# Reshaping an antibody against a Paracoccus AsnC family regulator

A tyrosine on one helix of this AsnC family transcriptional regulator from Paracoccus lies amid the antibody's heavy-chain loops, with charged residues and a strand nearby.

Target sequence: MRAVFVQFRCEPGRTYQVAEAIYDREVVSELYSTSGDFDLIAKVYIPEDQDVGRFLSDRLFDIPHISRTLTTMTFRAF

Starting antibody Fv: VH: EVQLQQSGAELVRPGALVKLSCKASGFTSKLLPDHWVKQRPEQGLELIGWILPLVGLIIYDPKFQDKASITADTSSNTAYLQLSSLTSEDTAVYYCARGRSLTPDYWGQGTTLTVSS VL: DIKMTQSPSSMSASLGESVTITCKASRDIDNYVSWYQQKPWKSPKTLIYYADKLADGVPSRFSGSGSGQDYSLTISSLESDDTATYYCLQNYDDLTTFGSGTKLELK

Predicted starting complex, target first:
Amino acid sequence: MRAVFVQFRCEPGRTYQVAEAIYDREVVSELYSTSGDFDLIAKVYIPEDQDVGRFLSDRLFDIPHISRTLTTMTFRAF
Amino acid sequence: EVQLQQSGAELVRPGALVKLSCKASGFTSKLLPDHWVKQRPEQGLELIGWILPLVGLIIYDPKFQDKASITADTSSNTAYLQLSSLTSEDTAVYYCARGRSLTPDYWGQGTTLTVSS
Amino acid sequence: DIKMTQSPSSMSASLGESVTITCKASRDIDNYVSWYQQKPWKSPKTLIYYADKLADGVPSRFSGSGSGQDYSLTISSLESDDTATYYCLQNYDDLTTFGSGTKLELK
Repeated sequence: MRAVFVQFRCEPGRTYQVAEAIYDREVVSELYSTSGDFDLIAKVYIPEDQDVGRFLSDRLFDIPHISRTLTTMTFRAF
Repeated sequence: EVQLQQSGAELVRPGALVKLSCKASGFTSKLLPDHWVKQRPEQGLELIGWILPLVGLIIYDPKFQDKASITADTSSNTAYLQLSSLTSEDTAVYYCARGRSLTPDYWGQGTTLTVSS
Repeated sequence: DIKMTQSPSSMSASLGESVTITCKASRDIDNYVSWYQQKPWKSPKTLIYYADKLADGVPSRFSGSGSGQDYSLTISSLESDDTATYYCLQNYDDLTTFGSGTKLELK
């Protein structure tokens, strides 16, 4: 399992609905509200034998009212 | 069984500060916003705001943004409402409530706050 | 802010009658509306969620309807226990808002 961080920008006034949907997908280990250019950040564990982009697209990115995402990959070099 | 237990009635003077509490027990879901709702005598329900402690998301009605501070302690399952610079307009019953989808469903018993000189 | 215009503000009705309470939202809220009953000195109780879904333990003589901006709560076969104030709430937006309430009294 590898950790990936996904930031979500939500349509105005729809942050709770996006957060509820993300949580209900049962693929995130942690979910936080954030300040700045994004509204939420999620920590997602992804099996190492799976493509990250496809995993996220299949499980998270079809949620309505997401206007933008930023995915941060992690590496085991540390 | 689910329960929201609110702190006891408060009698305070104008200009004071008060902190009300709402302790939850028996809830299994972690994605439940804690709402705070004001009801003045013989008046309607007004949202003050809500907090979703799991993610740290807080929303205030603009009317209360300079009056109220909502916090939570996840280790004790307790939400708090702090009201500052109290006036007679703050005399009301204050409810806490929880529910999915921003639908307050489980309600506390209410806390009566009286602000008098 | 999404405003919820609730009407009437008060009404009287007789046992066994049906009454309808309305809420109009200032924008389309896609059925994100709930209805509450509050008896004197008591906490509110959920009657209806998502416009027309009956909450657990609520008698089927309570029903919700509507779409878009226009929503209604209907109470059929009124009983004396239905004396209360009724509120709508929109939960479409993060900033949820209540209607002003409808006080129902039995004659």

All structures and binding effects here are computed, and none is measured. Numbering is sequential along each chain. Antibody residues are marked heavy or light, and each variant is built on and compared with the incumbent, the best design so far.

## Variant 1

What does heavy Val55Ser do?

Prediction: Affinity is much lower. Valine rests against target Leu31, Tyr32 and Ser33, with a backbone hydrogen bond to Ser33. The serine variant has no reliable placement, suggesting that this strand needs nonpolar bulk.

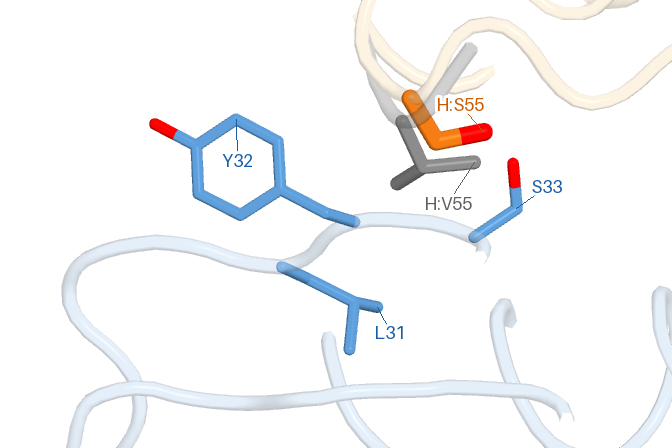
Heavy Val55Ser beside target Leu31, Tyr32 and Ser33, with the old side chain gray, the new orange and target residues blue. These views use one predicted model apiece and draw its polar contacts as dashes; the text counts only contacts that most of the models share.

## Variant 2

How does light Asp94Gln fare?

Prediction: The calculation strongly disfavors it. Aspartate hydrogen-bonds to the backbone of target Thr15 and Tyr16, while its own backbone bonds to Gly13. Glutamine leaves the complex uncertain; a short carboxylate probably suits this helix start better.

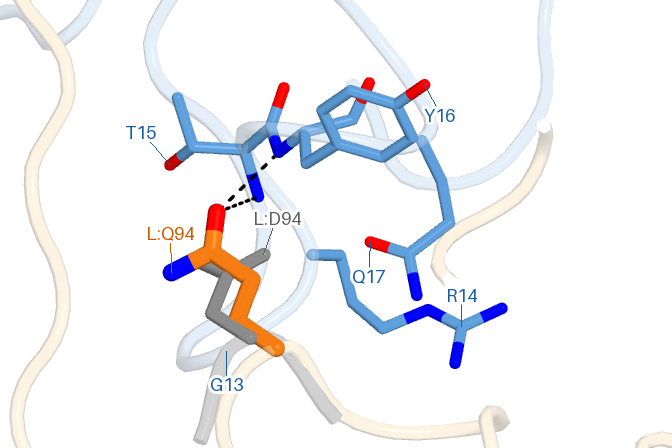
Light Asp94Gln with target Gly13 through Gln17.

## Variant 3

What follows from heavy Ser101Leu?

Prediction: The modelled interaction gets weaker. Serine hydrogen-bonds to target Glu20, and its backbone bonds to Tyr16 and Glu20. Leucine lacks the hydroxyl, a plausible cause, though its position is unresolved.

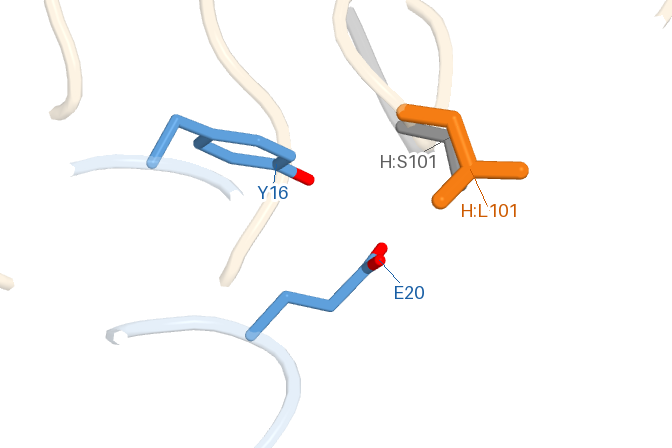
Heavy Ser101Leu with target Tyr16 and Glu20.

## Variant 4

How does heavy Leu102Tyr compare?

Prediction: It scores far below the incumbent. Leucine lies against target Tyr16. A larger, rigid ring may not fit there, and no dependable arrangement emerges.

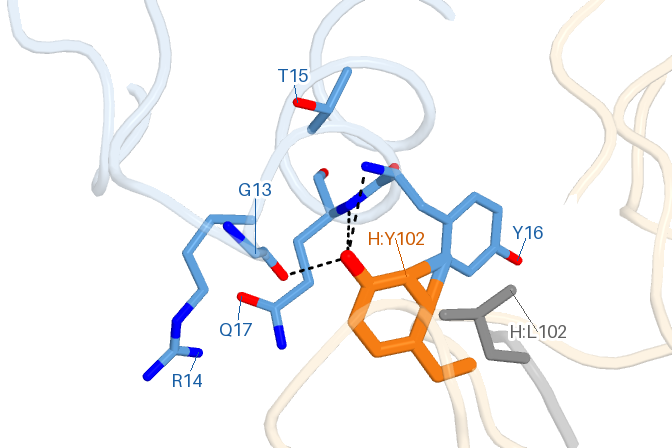
Heavy Leu102Tyr with target Gly13 through Gln17.

## Variant 5

And heavy Leu102Ile?

Prediction: Affinity is lower. Isoleucine still meets target Tyr16, but heavy Arg100 loses its salt bridges to target Glu20 and Asp24. Branching nearer the backbone may disturb the loop that carries both heavy residues.

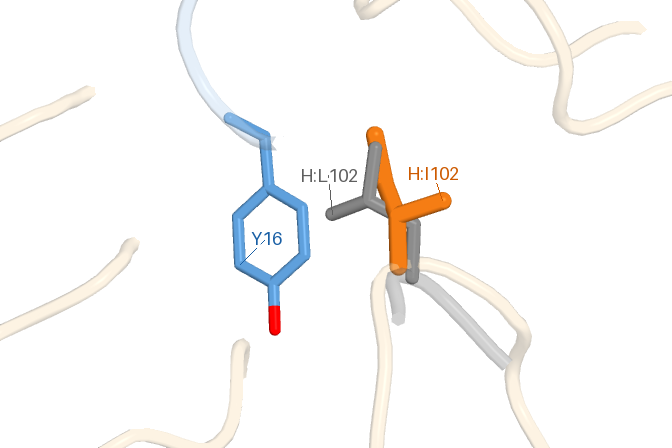
Heavy Leu102Ile with target Tyr16.

## Variant 6

What is the effect of light Asp93Ser?

Prediction: Affinity is essentially unchanged, and the incumbent stays. Aspartate only grazes target Pro12 and Gly13, and serine grazes Gly13, so little seems at stake.

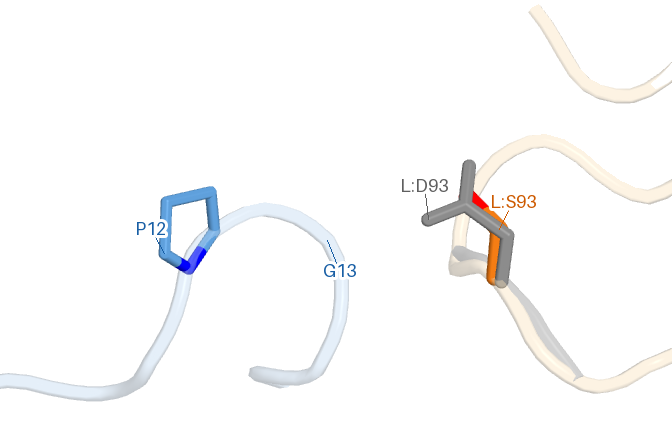
Light Asp93Ser with target Pro12 and Gly13.

## Variant 7

What about heavy Leu102Phe with light Asp93Glu and Asp94Glu?

Prediction: The set is strongly disfavored, and its docking is uncertain. A ring again replaces the leucine beside target Tyr16, while the acid that bonds to the target backbone grows longer. Either could be responsible.

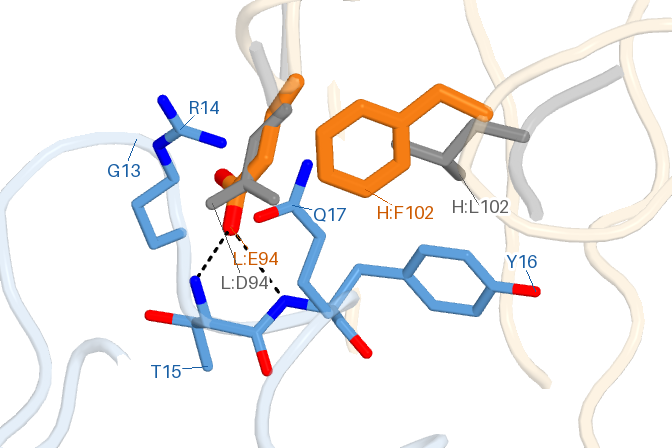
Light Asp94Glu and heavy Leu102Phe with target Gly13 through Gln17.

## Variant 8

How do heavy Leu54Asn, heavy Arg100Lys and light Asp94Gln fare together?

Prediction: Modelled binding is much weaker, with no trustworthy geometry. The replacements alter residues contacting target Tyr23, the Glu20–Asp24 pair and the helix start. Asp94Gln is costly alone, so the other two cannot be judged.

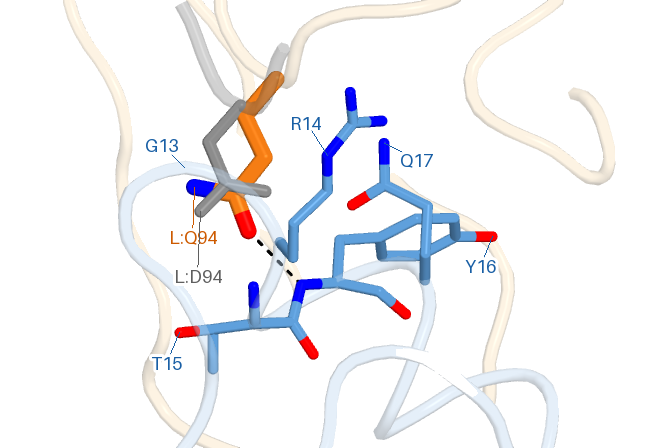
Light Asp94Gln with target Gly13 through Gln17.

## Variant 9

What does heavy Pro33Val do?

Prediction: Affinity is much higher, and this becomes the incumbent. Both residues touch target Tyr16, and light Asp94 gains contact with target Arg14. These contacts hardly explain so large a gain; removing proline's backbone constraint may help the loop settle.

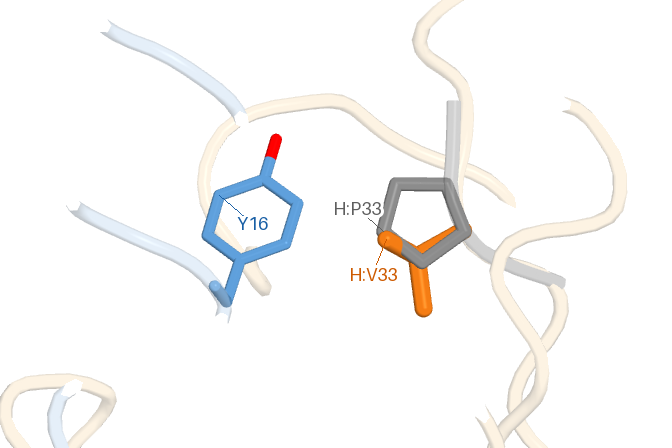
Heavy Pro33Val with target Tyr16.

## Variant 10

What follows from heavy Leu54Ser with light Asp93Glu and Asp94Gly?

Prediction: The variant scores far below the incumbent and cannot be placed reliably. Serine offers target Tyr23 less nonpolar surface, glutamate lengthens the side chain beside target Gly13, and glycine removes the backbone-binding carboxylate. Their effects are inseparable.

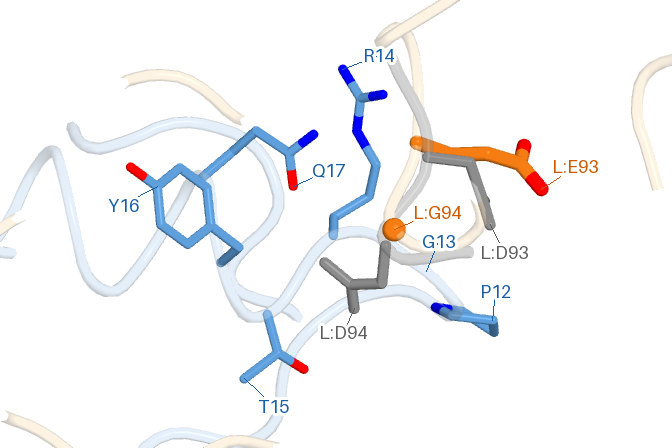
Light Asp94Gly and Asp93Glu with target Pro12 through Gln17.

## Variant 11

How do heavy Leu54Thr, heavy Val55Glu and light Tyr32Trp compare?

Prediction: Affinity is far lower, and the structure is unresolved. Light Tyr32 only brushes target Gln17 in the incumbent. Added polarity beside target Tyr23 and Leu31 is a plausible cause, though no replacement is isolated.

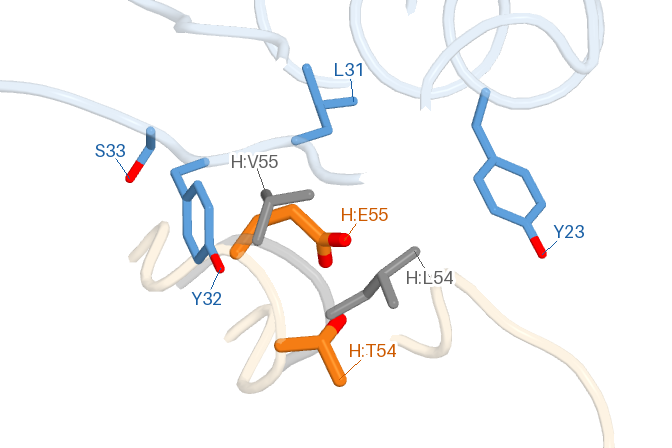
Heavy Val55Glu and Leu54Thr with target Tyr23, Leu31, Tyr32 and Ser33.

## Variant 12

What about heavy Leu54Phe, heavy Ser101Ile and light Asp94Glu?

Prediction: Together they greatly impair binding, leaving the complex uncertain. Losing the hydroxyl that bonds to target Glu20 and lengthening the acid at the helix start may both cost. Phenylalanine's fit against target Tyr23 remains unknown.

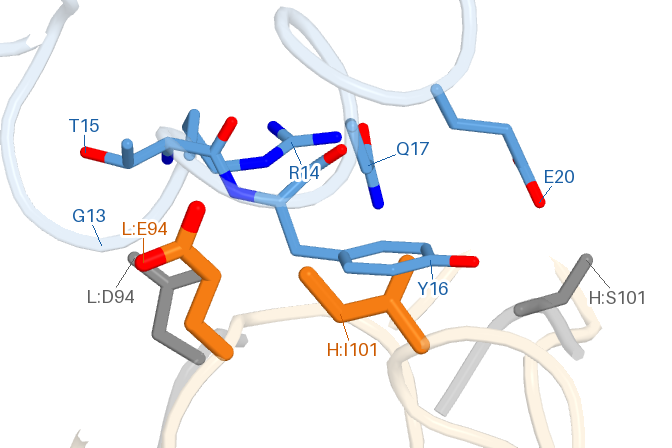
Light Asp94Glu and heavy Ser101Ile, laid onto the incumbent's pose, with target Gly13 through Gln17 and Glu20.

## Variant 13

What happens with heavy Val55Ile plus light Tyr92Asp and Asp93Ile?

Prediction: The calculation favors the trio, which becomes the incumbent. Heavy Ile55 keeps valine's strand contacts and adds packing against target Ser33. Light Asp92 trades tyrosine's packing on target Arg14 for a salt bridge, while light Ile93 still meets target Gly13. The gain cannot be apportioned, and it comes despite light Arg27 nearing the like-charged Arg14.

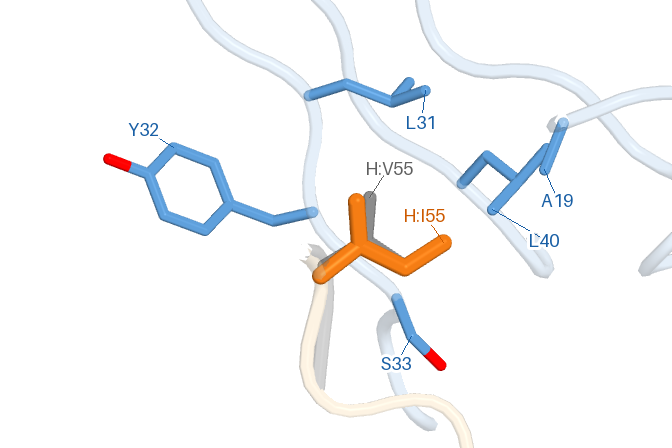
Heavy Val55Ile with target Ala19, Leu31, Tyr32, Ser33 and Leu40.

## Variant 14

How does heavy Leu31Phe fare?

Prediction: The modelled interaction gets stronger, and the replacement is kept. Leucine reaches target Glu20 and Tyr23; phenylalanine also reaches Tyr16 and Ala19, apparently covering the helix face better. Heavy Ser101 gains a backbone bond to target Glu20, while light Ile93 eases away from target Gly13.

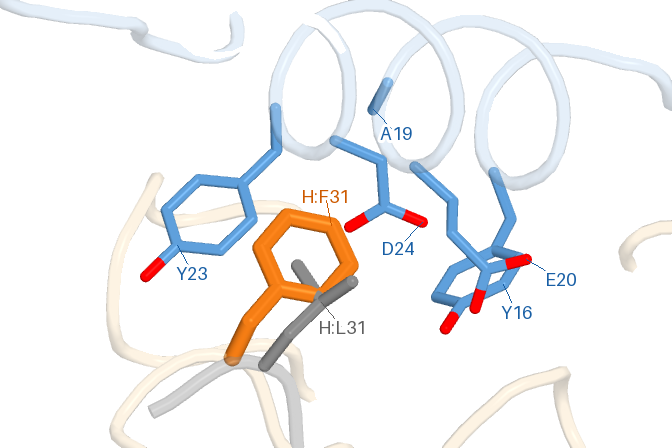
Heavy Leu31Phe with target Tyr16, Ala19, Glu20, Tyr23 and Asp24.

## Variant 15

What do light Asn31Lys, Asp92Tyr and Ile93Asp do together?

Prediction: The variant scores about level with the incumbent, which stays. Light position 31 makes no lasting contact either way. Tyr92 again lies against target Arg14, and the salt bridge passes to light Asp93, suggesting that either position can supply the acid.

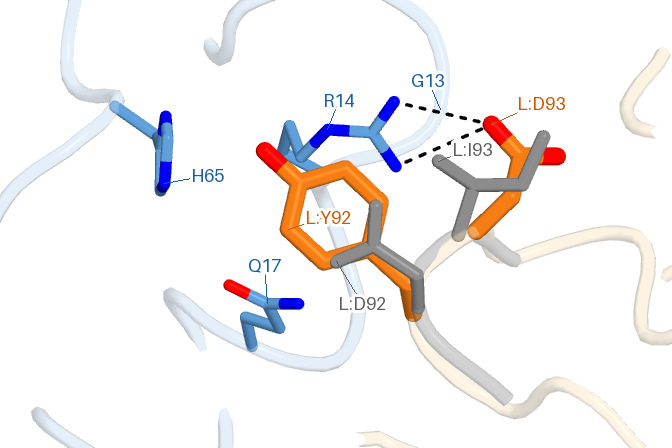
Light Asp92Tyr and Ile93Asp with target Gly13, Arg14, Gln17 and His65.

## Variant 16

What is the effect of heavy Phe31Tyr?

Prediction: Affinity is much lower. Tyrosine hydrogen-bonds to the backbone of target Ala19 and Glu20 but loses packing against Ala19, and heavy Arg100 loses packing against Glu20. The new bonds may not repay the cost of burying a hydroxyl.

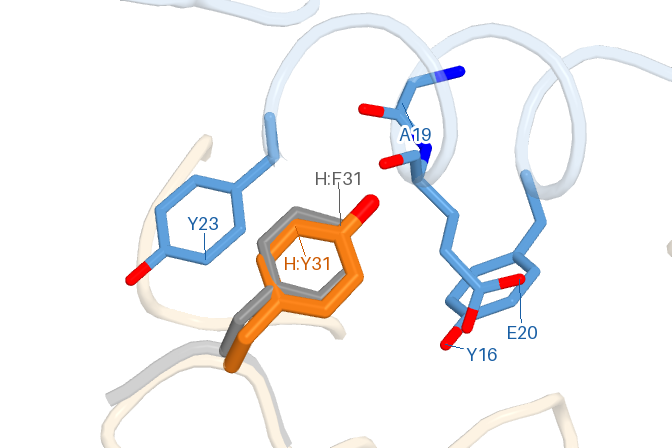
Heavy Phe31Tyr with target Tyr16, Ala19, Glu20 and Tyr23.

## Variant 17

How do heavy Val33Ser, heavy Leu102Asp and light Arg27Trp compare?

Prediction: The combination is strongly disfavored. Heavy Ser33 scarcely reaches target Tyr16, while heavy Asp102 keeps contact and adds a backbone hydrogen bond. Light position 27 stays clear of the target. More polar surroundings probably suit Tyr16 poorly, though neither heavy replacement is isolated.

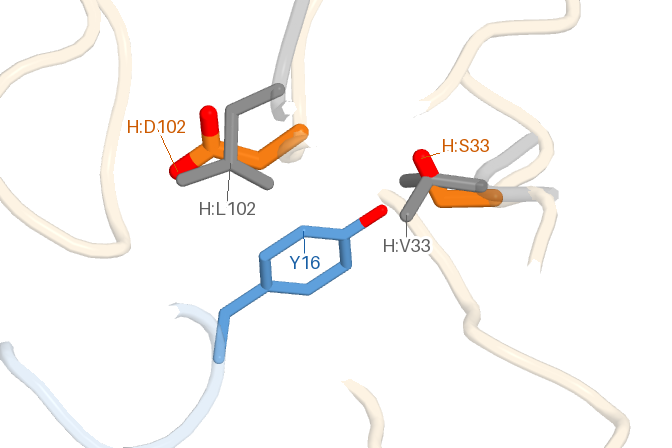
Heavy Leu102Asp and Val33Ser with target Tyr16.

## Variant 18

What follows from heavy Val33Ser, Leu52Phe and Leu57Met?

Prediction: Modelled binding gets much weaker. Phe52 retains contact with target Tyr16, and Met57 with target Thr15 and Ser33, but serine again nearly loses Tyr16. That makes Val33Ser a suspect, without clearing the others.

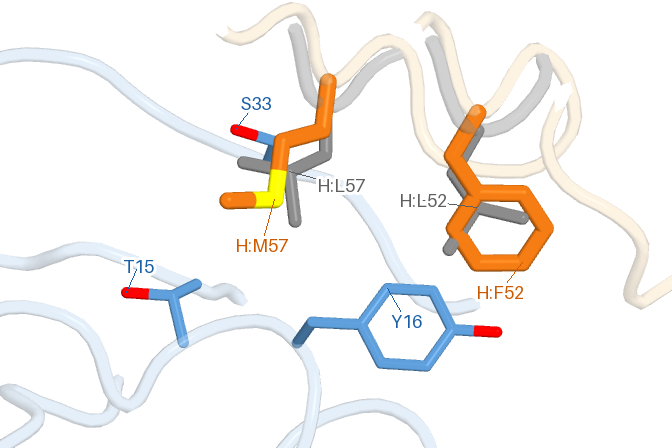
Heavy Leu57Met and Leu52Phe with target Thr15, Tyr16 and Ser33.

## What this target wants

Variant 14 is the best design overall, with a confidently modelled interface and predicted affinity far above the start. It carries heavy Leu31Phe, Pro33Val and Val55Ile, and light Tyr92Asp and Asp93Ile.

Final sequence: VH: EVQLQQSGAELVRPGALVKLSCKASGFTSKFLVDHWVKQRPEQGLELIGWILPLIGLIIYDPKFQDKASITADTSSNTAYLQLSSLTSEDTAVYYCARGRSLTPDYWGQGTTLTVSS VL: DIKMTQSPSSMSASLGESVTITCKASRDIDNYVSWYQQKPWKSPKTLIYYADKLADGVPSRFSGSGSGQDYSLTISSLESDDTATYYCLQNDIDLTTFGSGTKLELK

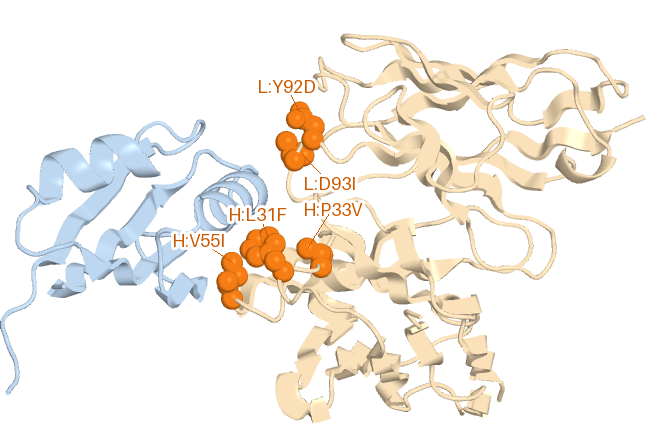
The final complex, with the target pale blue, the antibody pale orange and side chains that differ from the start as orange spheres.

The predictions favor nonpolar side chains around target Tyr16: heavy Phe31, Val33 and Leu102, alongside Trp50 and Leu52, whose individual contributions are untested. Heavy Phe31 and Leu54 cover target Tyr23, and valine or isoleucine at heavy 55 suits the target strand.

Polar partners complete the favored interface: heavy Arg100 for target Glu20 and Asp24, heavy Ser101 for Glu20, and light Asp94 for the backbone at the helix start. An acid at light 92 or 93 can pair with target Arg14, and light 93 tolerates varied side chains.

The calculations argue against tyrosine at heavy 31, serine at heavy 55, leucine at heavy 101, tyrosine or isoleucine at heavy 102, and glutamine at light 94. On evidence from combinations only, they also discourage serine at heavy 33 and replacing heavy Leu54.